Scientist: The target is endoribonuclease YbeY from Protochlamydia amoebophila.

Target sequence: MIVIINASNEQHDLKFSLANLDAIVKEVIQKEQQTCDEVNIYFVDTATICKLHLDYFNDDTPTDCISFPMDKDENSPYKILGEIFVCPQTAIEYALSHELDPYEETTLYLVHGLLHLMGYDDLEENDFLIMKEAEIRHMTHLKKLELYIK

Starting minibinder sequence: MRIRIEALSDEIVRASVLDPDGRVLVSLTAPRERLRVYVPRDPETGRTRVVAIAQAEHGDIVQRTYAVAFFDADDRVLRALRAAESFDRDLR

Colleague: Every structure and binding effect discussed here is computed, not measured.

Scientist: Is predicted binding impaired by E85D in the binder?

Colleague: No, it's preserved, and the starting design stays the running best. Like Glu85, the shorter Asp85 reaches from its strand to hydrogen-bond with target His53 and Thr63. It still touches target Ile66, while its other packing shifts from His53 to Thr63. Either acid seems to fit.

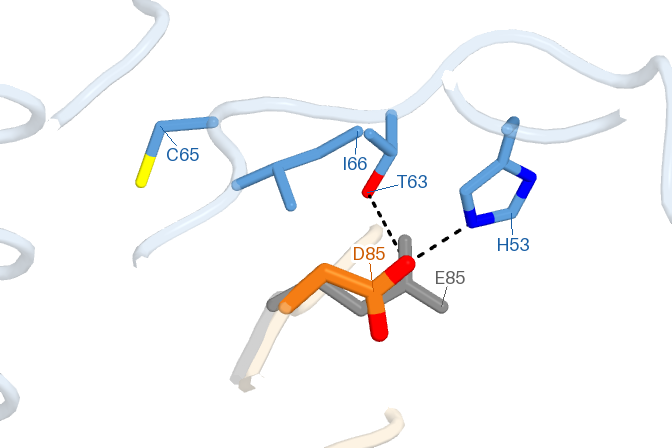
E85D, with the old side chain gray, the new one orange, and target His53, Thr63, Cys65 and Ile66 blue. Only one of the repeated predictions is pictured each time, with dashes for its possible hydrogen bonds; only those that persist from model to model count as bonds in the text.

Scientist: Describe the predicted binding consequence of A84K.

Colleague: None. Binder Ala84 pairs backbone to backbone with target Ser67 and rests against His116. Lysine does both and adds a salt bridge to target Asp121, but that brings no evident advantage, so alanine stays.

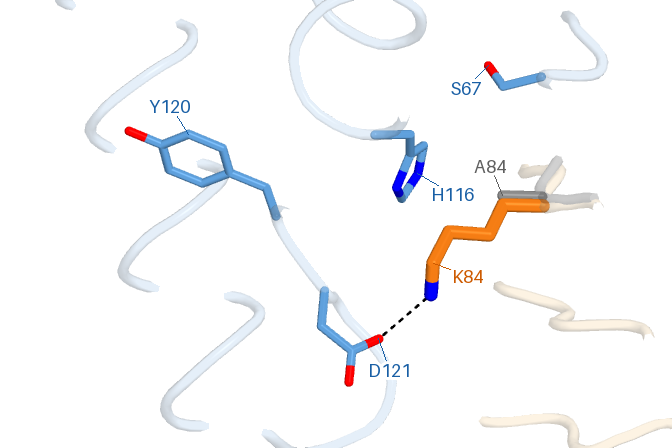
A84K beside target Ser67, His116, Tyr120 and Asp121.

Scientist: What's the modelled effect of R92N on binding?

Colleague: Neutral. Arg92, at the binder's tail, forms a salt bridge with target Asp59 and hydrogen bonds with Thr61 and the Pro62 backbone. Asparagine holds no lasting contact, which suggests those links contribute little. Arginine stays.

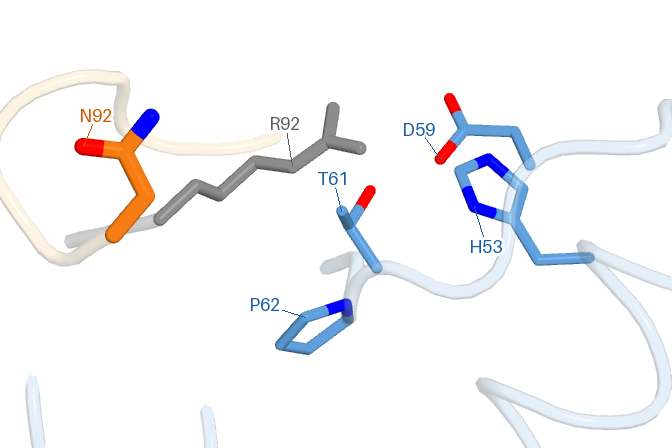
R92N with target His53, Asp59, Thr61 and Pro62.

Scientist: Quick check on A84H: predicted gain, loss, or wash?

Colleague: Gain, and it becomes the running best. Histidine keeps alanine's contacts with target Ser67 and His116, adds a hydrogen bond to His116, and packs against Pro69. The ring probably fills space that a methyl group leaves empty. The gain comes even though binder His58 and Gln63 lose hydrogen bonds to the target.

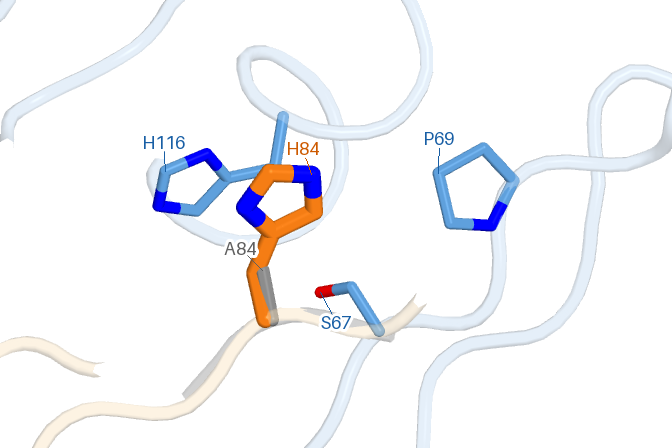
A84H among target Ser67, Pro69 and His116.

Scientist: With His84 carried forward, is L81Y expected to impair binding?

Colleague: No, it's preserved. Both side chains lie against target Tyr56 and Phe68, and tyrosine adds a hydrogen bond to the Tyr56 backbone. Binder Tyr38, Pro40 and Arg49 each lose a contact, perhaps cancelling that addition. Leucine stays.

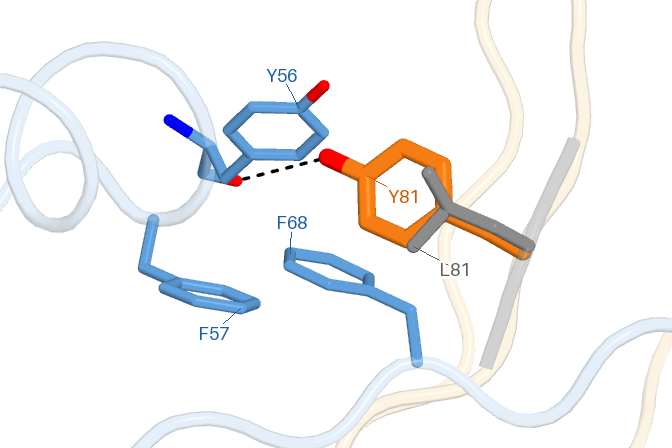
L81Y beside target Tyr56, Phe57 and Phe68.

Scientist: Give me a verdict on the computed consequence of H84Q.

Colleague: Decline, so histidine stays. Glutamine keeps the backbone pairing with target Ser67 and still bonds to and touches His116, but gives up Pro69. Of alanine, lysine, glutamine and histidine, only histidine packs against that proline, so its advantage may lie there more than in the hydrogen bond.

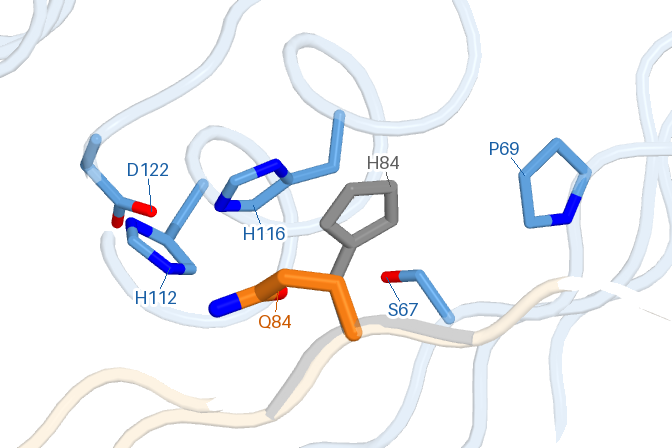
H84Q with target Ser67, Pro69, His112, His116 and Asp122.

Scientist: What's the predicted effect of E85Q on binding?

Colleague: Negative, and strongly so. Yet glutamine makes the same hydrogen bonds as glutamate, to target His53 and Thr63, and the same packing against His53 and Ile66. Those contacts don't explain the drop. Since aspartate is tolerated, the negative charge is probably what matters. Glutamate stays.

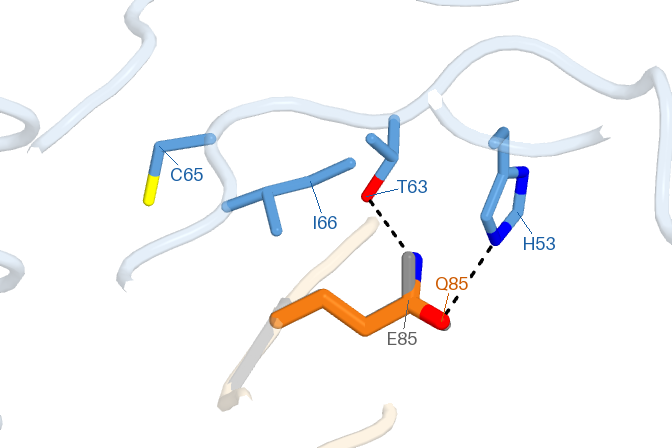
E85Q among target His53, Thr63, Cys65 and Ile66.

Scientist: And E85Y: gain, loss, or wash?

Colleague: A large predicted loss, and it isn't kept. The variant can't be placed reliably on the target, so its contacts are unknown. A bulky, neutral ring plausibly suits the site by target His53 and Thr63 much less than either acid does.

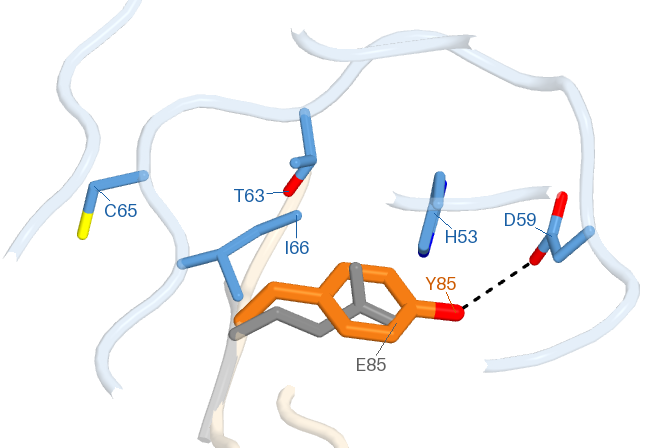
E85Y with target His53, Asp59, Thr63, Cys65 and Ile66.

Scientist: Is modelled binding impaired by T65W?

Colleague: Yes, impaired. Thr65, on a binder strand, touches target Leu123. Tryptophan also spreads over target His116, Tyr120 and Asp121 and hydrogen-bonds to Asp122. The added contacts don't account for a decline, though covering acidic residues with a large ring may cost them favorable contact with water. Threonine stays.

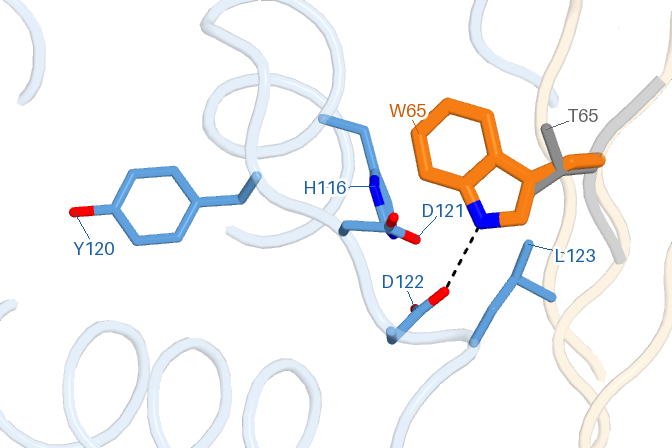
T65W beside target His116, Tyr120, Asp121, Asp122 and Leu123.

Scientist: Sum up the predicted binding consequence of A83V.

Colleague: A steep decline, so alanine stays. Both residues sit against target Phe57 and Phe68, next to the binder's backbone pairing with Ser67. Hydrogen bonds shift elsewhere, notably around binder Arg49, but nothing in the contacts clearly explains so large an effect.

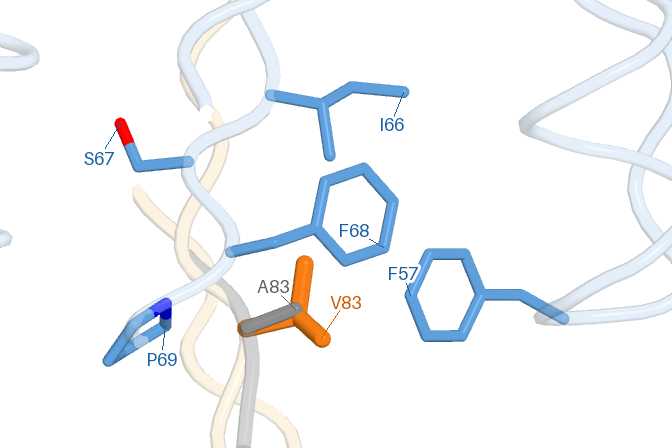
A83V with target Phe57, Ile66, Ser67, Phe68 and Pro69.

Scientist: What's the expected effect of R92E on binding?

Colleague: Neutral. Arginine's links to target Asp59 and Thr61 disappear, and glutamate finds no stable partner. Arginine stays, but with both asparagine and a reversed charge tolerated, its salt bridge looks dispensable, as exposed ones often are.

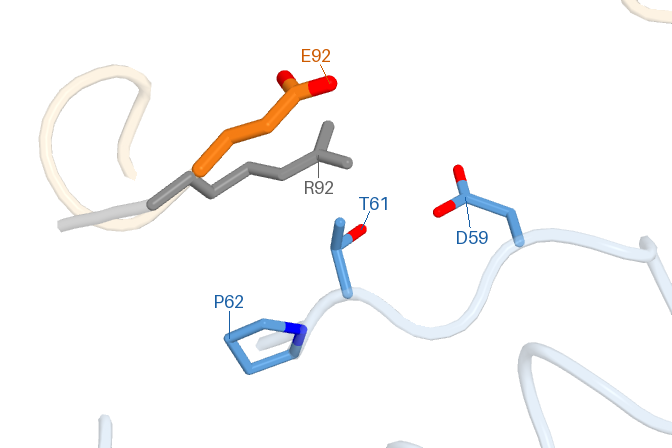
R92E near target Asp59, Thr61 and Pro62.

Scientist: Is L81P a computed gain, loss, or wash?

Colleague: A large loss. Leucine lies against target Tyr56 and Phe68, whereas the proline variant has no trustworthy bound arrangement. Proline lacks a backbone amide hydrogen and restricts backbone angles, so it probably disrupts a strand that accepts both leucine and tyrosine. Leucine stays.

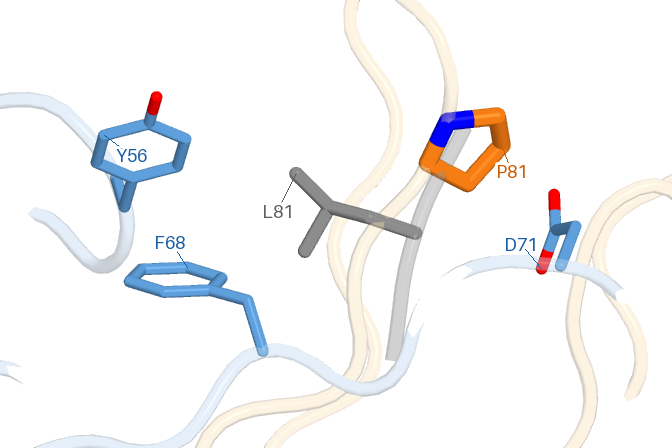
L81P laid onto the earlier design's pose, with target Tyr56, Phe68 and Asp71.

Scientist: Does Y66A impair predicted binding?

Colleague: Not at all; it's enhanced, and this becomes the running best. Alanine touches target Phe57 from its strand, as tyrosine does, and binder Ile53 now reaches that ring too. Binder Tyr38 and Arg49 each trade a hydrogen bond for packing. Removing the bulky tyrosine may let the target's Phe57 settle more comfortably against the binder's sheet.

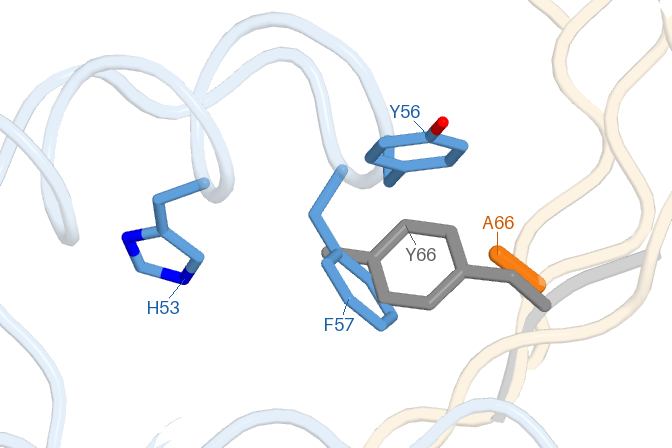
Y66A beside target His53, Tyr56 and Phe57.

Scientist: On top of that, describe the modelled consequence of V51I/Q63S.

Colleague: Improvement, and both replacements join the running best. Binder Val51 only grazes target Asp55 and Tyr56, while the longer isoleucine packs against Tyr56. On the next strand, Ser63 keeps glutamine's hydrogen bond and packing with target Asp122 and adds a bond to its backbone. Either could help, but neither is tested alone.

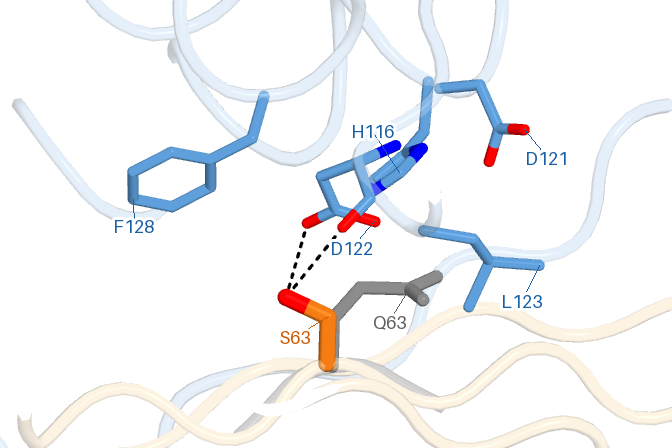
Q63S with target His116, Asp121, Asp122, Leu123 and Phe128.

Scientist: What's the effect of A83T on predicted binding?

Colleague: Neutral, so alanine stays. Threonine keeps the contacts with target Phe57 and Phe68, adds Tyr56, and hydrogen-bonds to the Ser67 backbone. It is shaped much like valine, so size alone can't explain both results. Its hydroxyl may compensate for its bulk, or the intervening replacements may have made room.

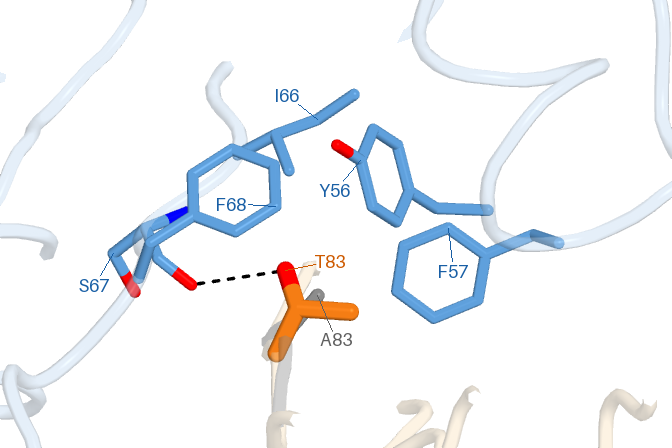
A83T among target Tyr56, Phe57, Ile66, Ser67 and Phe68.

Scientist: Quick check on L91H: gain, loss, or wash?

Colleague: A predicted wash. Leu91, in the binder's tail, leans on target Tyr94. Histidine does too, while bonding to that residue's backbone and touching target Glu93. Extra contacts at this end seem to matter little, and leucine stays.

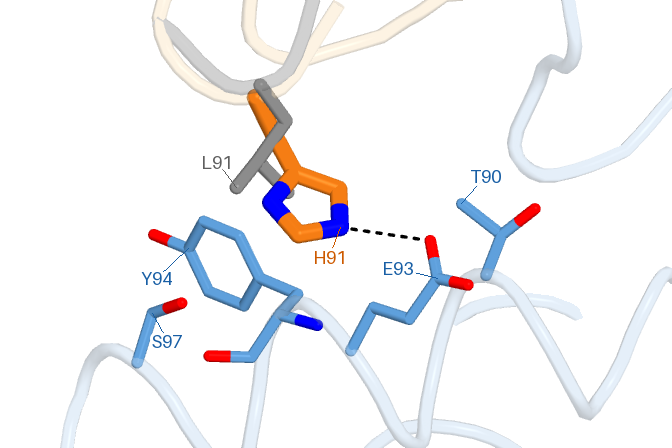
L91H near target Thr90, Glu93, Tyr94 and Ser97.

Scientist: Is computed binding impaired by I53W/V68I?

Colleague: Yes, impaired, and neither is kept. Binder Ile53 rests on target Phe57, but tryptophan makes no consistent target contact. Binder position 68 touches target Tyr56 with either valine or isoleucine. The lost Phe57 contact is a plausible cause, though this trial can't separate the replacements.

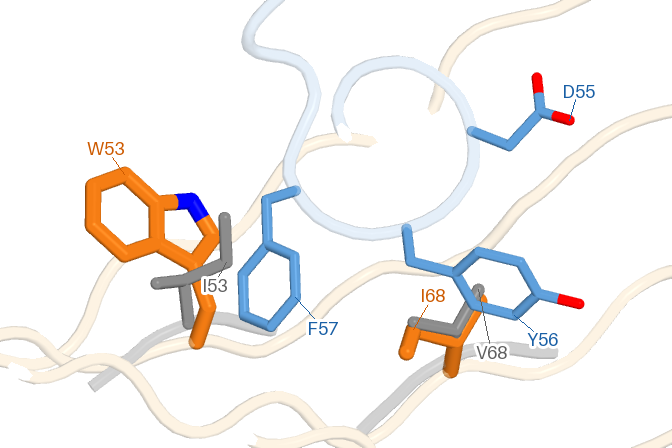
I53W/V68I with target Asp55, Tyr56 and Phe57.

Scientist: Which design is best overall?

Colleague: The one carrying V51I/Q63S/Y66A/A84H. It is predicted to bind far better than the start, and its interface is modelled with confidence.

Final sequence: MRIRIEALSDEIVRASVLDPDGRVLVSLTAPRERLRVYVPRDPETGRTRVIAIAQAEHGDIVSRTAAVAFFDADDRVLRALRAHESFDRDLR

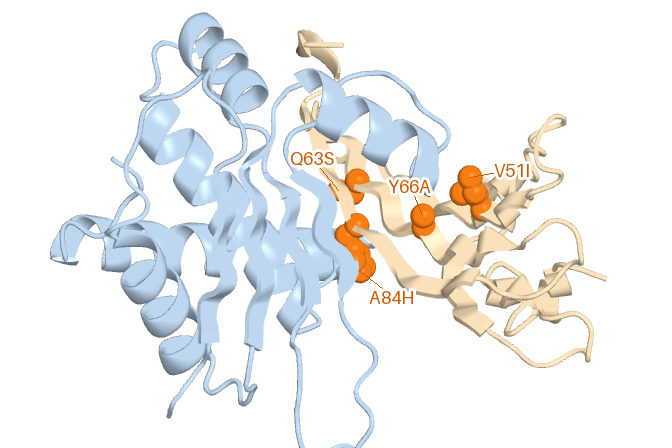
The whole final complex, with the target pale blue, the binder pale orange, and the side chains of V51I/Q63S/Y66A/A84H as orange spheres.

Scientist: So what does this target want from a binder?

Colleague: The predictions favor a binder strand that pairs with the backbone of target Ser67. On it, they favor histidine at 84, against target Pro69 and His116, and an acid at 85, facing target His53 and Thr63. Binder position 81 accepts leucine or tyrosine, and 83 accepts alanine or, in the final design at least, threonine.

Around target Tyr56 and Phe57, they favor modest nonpolar side chains: alanine at binder position 66, with Ile53 and Val68 nearby. Binder Ile51 and Ser63, the latter bonding to target Asp122, are supported only as a pair. The binder's tail positions 91 and 92 tolerate every replacement tried.

They disfavor losing the binder's charge at 85, as well as proline at 81, glutamine in place of His84, tryptophan at 65, the I53W/V68I pair, and valine at 83, which is tested only alongside Tyr66. Added contacts alone are a poor guide to predicted binding here, where fit and charge appear to count for more.